# A nanobody against the helix and loop of a Tsi6 domain

The nanobody covers a helical face and an adjoining loop of a Tsi6 domain-containing protein from Agarivorans. Acidic residues lie toward either end of this face, with alanine, glutamine and phenylalanine between them, while the loop presents leucine, proline and lysine.

Target sequence, possibly one domain of the protein: MNYSKLSASSGLALVEFSKKNISSIEEAIYDSILAQLTFISDEAKQGRNPRTSLPKGKTFTYGVLASRNFASPEELKLKGLLDEVTSHLYPEDYQ

Starting nanobody: QVQLQESGGGLVQAGGSLRLSCAASGRTFSILAMGWFRQAPGKEREFVAAVSWSDGSTYYADSVKGRFTISRDNAKNTVFLQMNSLKPEDTAVYYCAGSAFDFVSPDRRFYTYWGKGTQVTVSS

In silico complex, binder last:
Amino acid sequence: MNYSKLSASSGLALVEFSKKNISSIEEAIYDSILAQLTFISDEAKQGRNPRTSLPKGKTFTYGVLASRNFASPEELKLKGLLDEVTSHLYPEDYQ
Amino acid sequence: QVQLQESGGGLVQAGGSLRLSCAASGRTFSILAMGWFRQAPGKEREFVAAVSWSDGSTYYADSVKGRFTISRDNAKNTVFLQMNSLKPEDTAVYYCAGSAFDFVSPDRRFYTYWGKGTQVTVSS
């Protein structure tokens, strides 16, 4: 896992999501994604794999939340930032 | 934004009881689990108890099982910690914590919202 790239990508996503420039997305969805990105960014900054901290059988849900709720061009830009985070979080799936 | 405010701390004799409350305000629908941590002087903050909002499941640190009970009042966005059979080693600042994750965990890294804490002092 490249912790520098994971930290950079999650940090950029955090900044863009914190701007709240998409009014059609429910606040609870934003808050959940922000909490997950914050955790991922903090773990990556410390050189820890965020996936190993999750309880057995639990996964990050930001990807499903974006897939189900993002549709506009602006929302799809935000989803692209999440996809970049995923590529560094699950590098074995993005070869 | 979420704000957590603890109350109910104080001085109590060993063997006594105390009830802590934590009121959540702001975007409380973002909280999927709530819990309590405590920190004695010179020690790391340690997990005490937590409750899931979705299924009501609870989890307790071994040191408090059978003595402490965590509960939530769904109508008031409030979590409670009933502390019975208190011991001097329970003396600490008690922190309310909230999580945007849909599971209960003793790991503090999953709790993103924190109260200021309330002092509990158990005298012998």

The structures and binding effects described here may be plausible, but all are computed and none is measured. Numbering runs sequentially along each chain and follows no antibody scheme. Each variant is made from the baseline, the best design up to that point.

## CDR3 across the helix and loop

The first substitution, F101R, replaces a CDR3 phenylalanine that rests against Gln36 and Phe39 of the target helix. The variant ranks far worse than the starting design and has no reliable bound structure. A flexible, charged side chain is probably a poor replacement for a ring beside the target's Phe39.

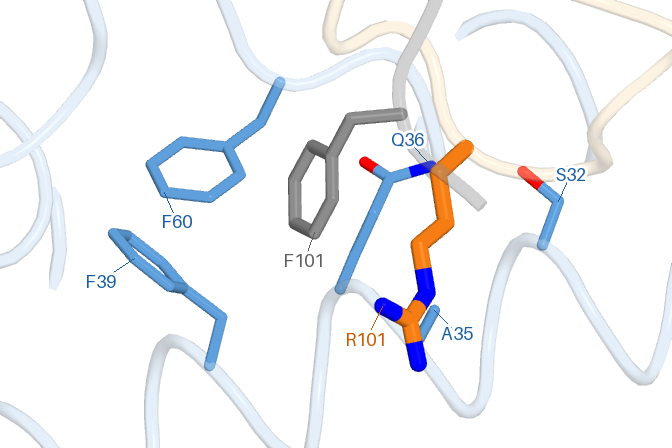
F101R, with the old side chain in gray, the new one in orange, and target residues including Ala35, Gln36 and Phe39 in blue. Dashes in these pictures mark polar contacts in a single prediction; the discussion ignores those that don't recur across predictions.

S30R and F103W come together. In CDR1, Ser30 packs against and hydrogen-bonds to the target's Asp31, while Phe103 in CDR3 lies on Pro55 and Lys58 of the target loop. Predicted binding is greatly reduced. The calculation cannot place the nanobody with confidence, and either enlarged side chain could be responsible.

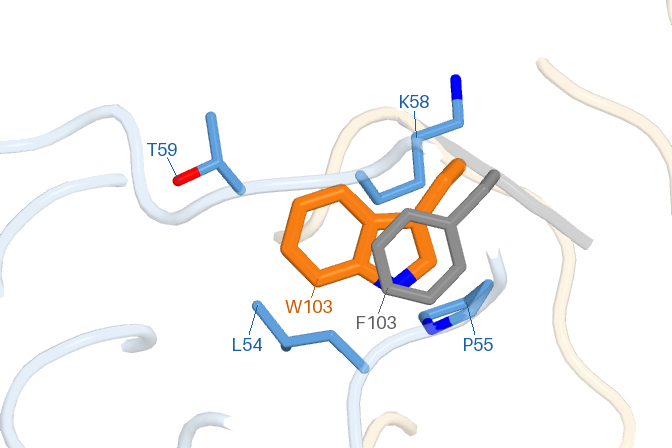
F103W beside target residues Leu54, Pro55, Lys58 and Thr59.

F29L and F110L each exchange a ring for leucine. The binder's Phe29 only grazes the target's Glu27 and Ala28, whereas its Phe110 sits between helix and loop, against target residues Phe39, Ser53, Leu54 and Pro55. This variant underperforms badly in silico, with no dependable pose. Position 110 is the likelier cause, given how much its ring touched, but it is not tested alone.

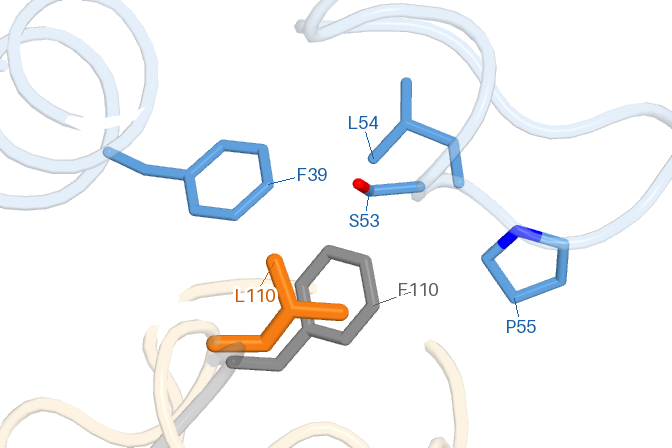
F110L among target residues Phe39, Ser53, Leu54 and Pro55.

Another variant combines F110L, at that same junction, with T112L, at a CDR3 threonine that has no steady contact with the target. It is strongly disfavored by the calculation, so the starting design remains the baseline. Again no clear pose emerges. The shared substitution suggests that leucine cannot fill the space of Phe110, although the accompanying changes may contribute.

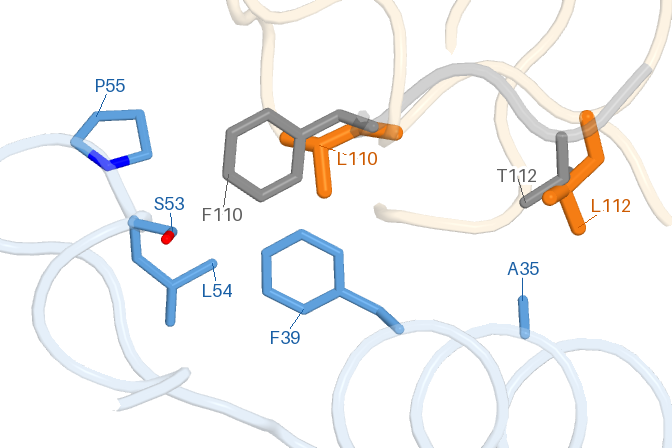
F110L and T112L, with target residues including Ala35, Phe39 and Pro55.

## CDR1 and the acidic patch

F29S removes the CDR1 ring that skims the target's Glu27 and Ala28, and S52R changes a CDR2 serine with no lasting target contact. The pair ranks far better and becomes the baseline. Ser29 just brushes the target's Ala28 and Arg52 finds no steady partner, so the contacts do not explain the gain. Shedding a poorly buried ring might help, as might adding positive charge against an acidic target surface.

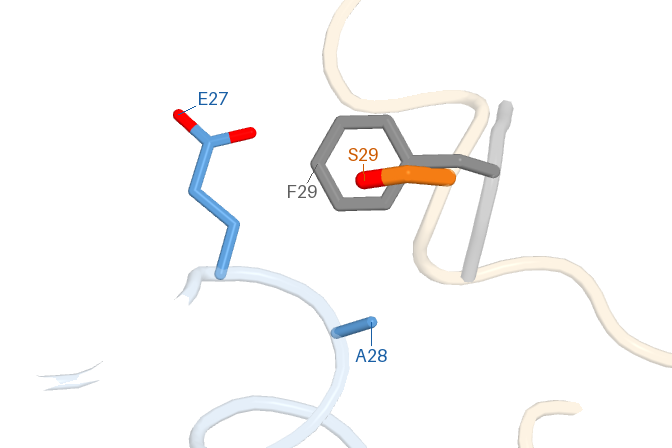
F29S near target residues Glu27 and Ala28.

R27L alters the CDR1 arginine that lies along the target's Glu27 and forms salt bridges with it and with Asp31. Predicted binding is reduced, and the arginine stays. Leu27 still packs against the glutamate but cannot pair with the acidic groups, which suggests that charge matters here beyond simple packing.

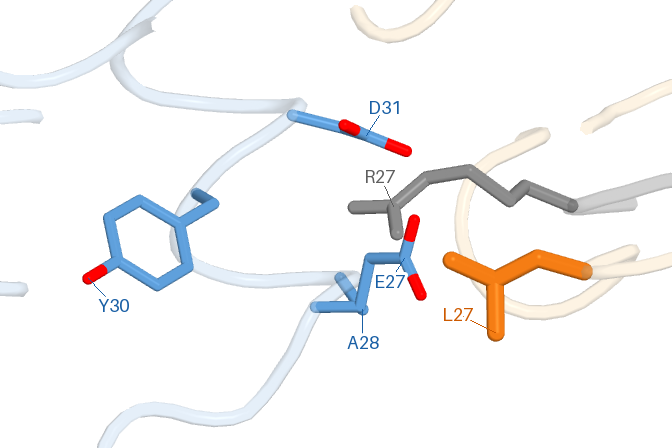
R27L with target residues Glu27, Ala28, Tyr30 and Asp31.

## The middle of the helix and its flanks

Next come S30G and L32K in CDR1, together with A100L and F103W in CDR3. The binder's Ser30 hydrogen-bonds to the target's Asp31, and its Leu32 makes no stable target contact. Ala100 scarcely reaches target residues Asp31, Ser32 and Ala35, while Phe103 covers the target's Leu54, Pro55 and Lys58.

The variant outperforms the baseline in silico, and all four substitutions are carried forward. Leu100 now packs against the target's Asp31 and Ala35, and Trp103 covers the same loop residues with a broader ring. Gly30 gives up the hydrogen bond and only skims the target's Ala28, while Lys32 has no steady partner. Fuller CDR3 packing is a reasonable explanation, though no single substitution can be credited. Tryptophan is evidently tolerated at 103 in this setting, which casts suspicion on S30R in the earlier pair.

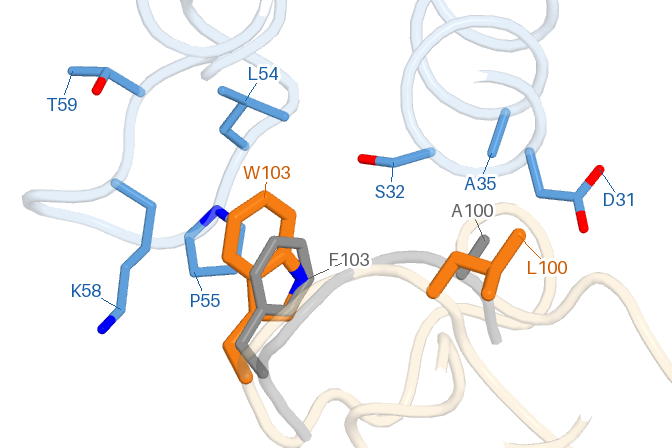
F103W and A100L, with target residues including Asp31, Ala35, Leu54, Pro55 and Lys58.

R27K changes the arginine paired with the target's Glu27 and Asp31, and L100M changes the leucine on its Asp31 and Ala35. Together they rank worse. Met100 keeps the leucine's partners, but Lys27 retains only the packing against the glutamate, without salt bridges. Positive charge alone may therefore be insufficient: arginine reaches farther and spreads its hydrogen-bond donors more widely. A cost from methionine cannot be excluded.

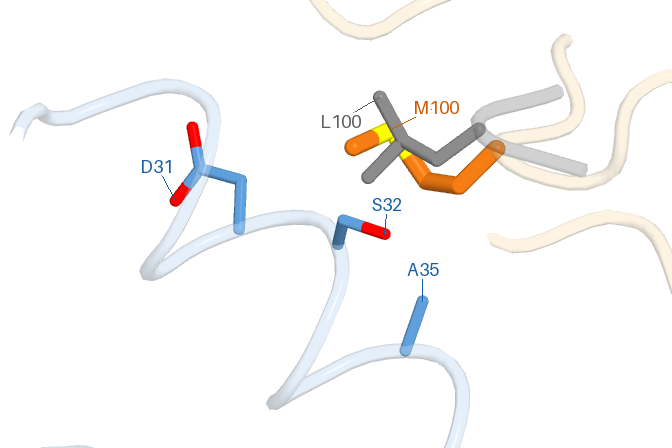
L100M facing target residues Asp31, Ser32 and Ala35.

L100I reshapes the same leucine over the target's Asp31 and Ala35, while T112G removes a CDR3 side chain that now lightly touches that alanine. The calculation strongly disfavors the combination and yields no trustworthy complex. Isoleucine branches close to the backbone and glycine adds flexibility, so either might disturb the shape of CDR3.

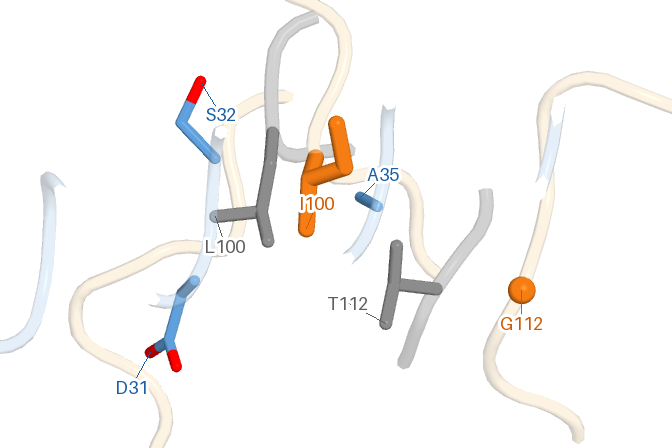
L100I and T112G near target residues Asp31, Ser32 and Ala35.

R27G removes the side chain that bridges to the target's Glu27 and Asp31, and F110Y adds a hydroxyl to the ring lying against its Phe39, Leu54 and Pro55. Predicted binding falls sharply, and the binding mode is unresolved. Losing the arginine probably costs something, as before, and the hydroxyl may also be hard to accommodate among nonpolar neighbors.

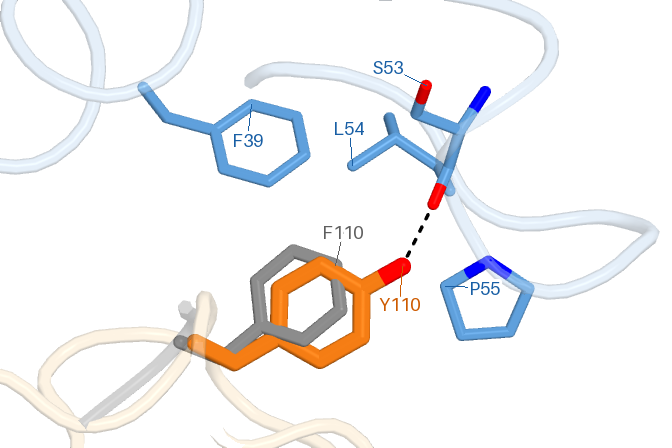
F110Y with target residues Phe39, Ser53, Leu54 and Pro55.

L100W, on its own, puts a large ring where leucine meets the target's Asp31 and Ala35. It ranks far worse, and Leu100 is retained. Trp100 touches the same residues, and the binder's Arg109 even gains a hydrogen bond to the target's Ser53, so the contacts leave the result unexplained. The indole may simply be too bulky to sit comfortably against the helix.

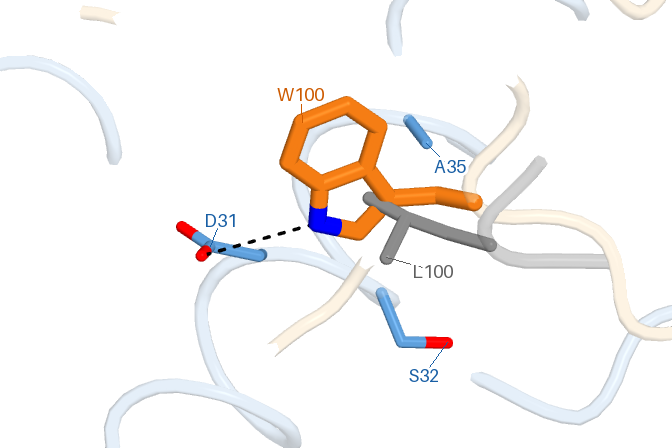
L100W beside target residues Asp31, Ser32 and Ala35.

## Around the target's Phe39

One variant combines G30F, F101M, R109S and Y113K. The binder's Gly30 and Tyr113 make glancing contacts with the target's Ala28 and Asp31, respectively, and Phe101 rests on target residues Ala35 and Gln36. Arg109 lies against the target's Phe39 and forms a salt bridge with its Glu43, although the target's like-charged Arg48 is close by. The variant underperforms by a wide margin in silico. With no credible pose to inspect, I would suspect the loss of the ring at 101 and the salt bridge at 109, but the effects cannot be separated.

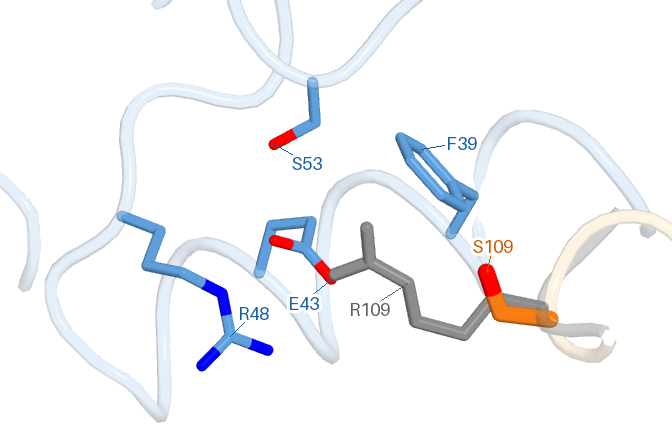
R109S, laid onto the baseline's pose, with target residues Phe39, Glu43, Arg48 and Ser53.

L100N, D102Q, W103L and F110W all fall within CDR3. Leu100 sits on the target's Asp31 and Ala35, and Asp102 just reaches its Lys58. Trp103 and Phe110 share the target's Leu54 and Pro55, extending to its Lys58 and Phe39, respectively. This set is heavily disfavored by the calculation, and the baseline stands. No convincing pose is found, perhaps because so much of the hydrophobic face changes in size or polarity at once.

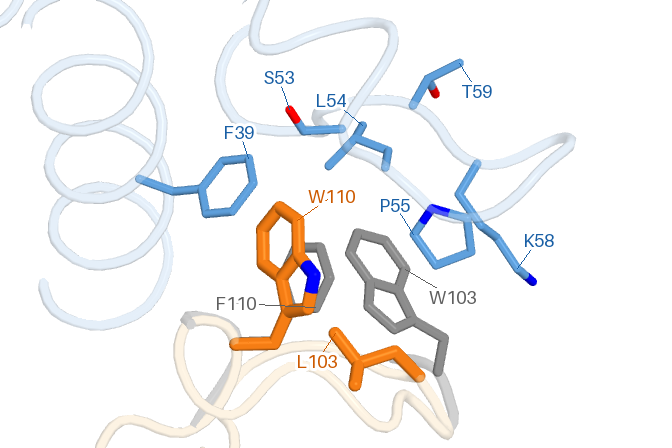
F110W and W103L, laid onto the baseline's pose, with target residues including Phe39, Leu54, Pro55 and Lys58.

## CDR2 and the CDR1 rim

W53L replaces a CDR2 tryptophan that has no persistent contact with the target. Predicted binding is improved, and this variant becomes the baseline. Leu53 makes no steady contact either, so any explanation is indirect; a smaller side chain might let the neighboring binder loops settle more favorably.

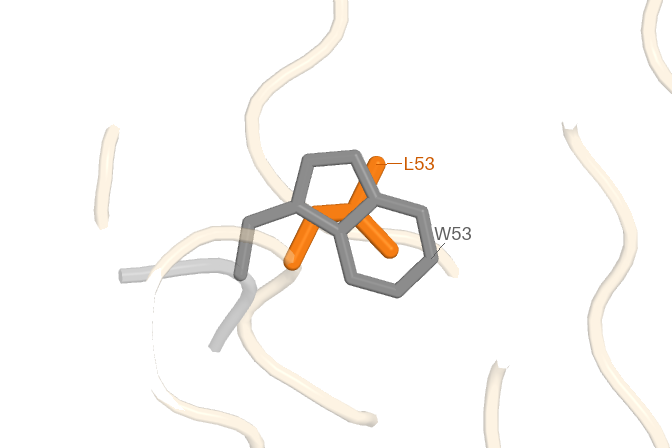
W53L, with no target residue close enough to be drawn.

S29E is paired with F101R. In this baseline, Ser29 of the binder hydrogen-bonds to the target's Glu27, and Phe101 lies across target residues Ala35, Gln36 and Phe39. The variant ranks far worse and cannot be placed reliably. F101R was very costly alone and could account for this, while Glu29 may add repulsion from the target's acidic patch.

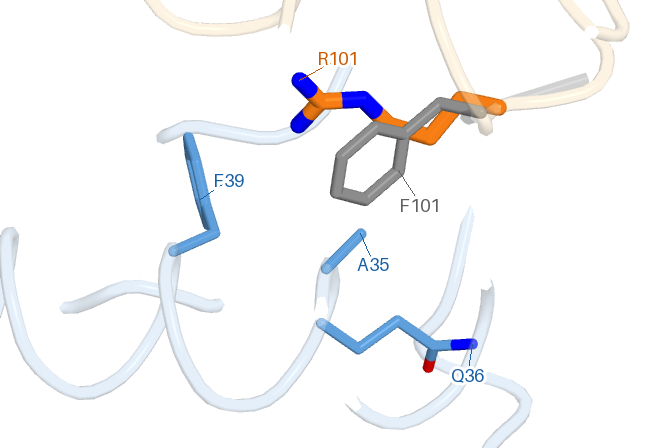
F101R, laid onto the baseline's pose, with target residues Ala35, Gln36 and Phe39.

G30P replaces the CDR1 glycine that lightly touches the target's Ala28. Predicted binding is much reduced, so glycine is kept. Pro30 does pack against that alanine, but elsewhere Arg27 loses its packing on the target's Asp31, Ser29 its hydrogen bond to the target's Glu27, and Phe101 its contact with the target's Phe39. Proline's constrained backbone probably shifts CDR1 and, with it, the seating of the nanobody.

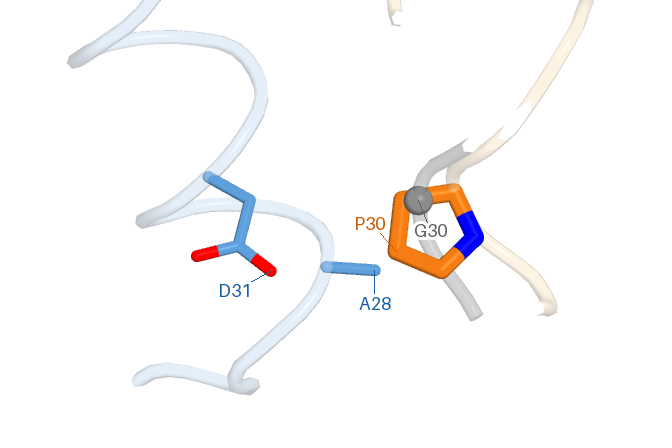
G30P near target residues Ala28 and Asp31.

## The whole interface

The best design is the one reached with W53L, which also carries F29S, S30G, L32K, S52R, A100L and F103W. It ranks far better than the start, and its interface is predicted with confidence.

Final nanobody: QVQLQESGGGLVQAGGSLRLSCAASGRTSGIKAMGWFRQAPGKEREFVAAVRLSDGSTYYADSVKGRFTISRDNAKNTVFLQMNSLKPEDTAVYYCAGSLFDWVSPDRRFYTYWGKGTQVTVSS

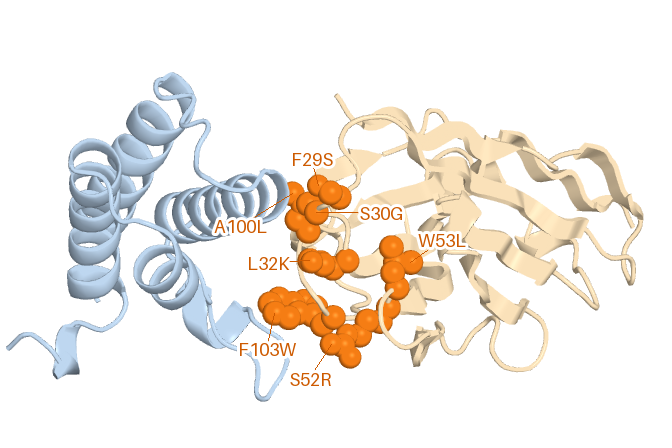
The final complex, with the target in pale blue, the binder in pale orange, and side chains that differ from the start as orange spheres.

The predictions favor a hydrophobic CDR3 flanked by arginines. At one end of the site, the binder's Arg27 pairs with the target's Glu27 and Asp31, supported by a hydrogen bond from the small, polar Ser29. At the other, Arg109 pairs with the target's Glu43, though its contribution is never isolated. Between them, the calculation prefers leucine at 100 over the target's Asp31 and Ala35, and phenylalanines at 101 and 110 around its Phe39. An aromatic residue at 103, tryptophan in the best design, covers the target loop. Outside the contact surface, leucine is favored over tryptophan at binder position 53.

Single substitutions argue against leucine at binder position 27, proline at 30, tryptophan at 100 and arginine at 101. Combined substitutions add less certain warnings against lysine or glycine at 27, bulky residues at 30, and the other replacements tried for Leu100 and Phe110.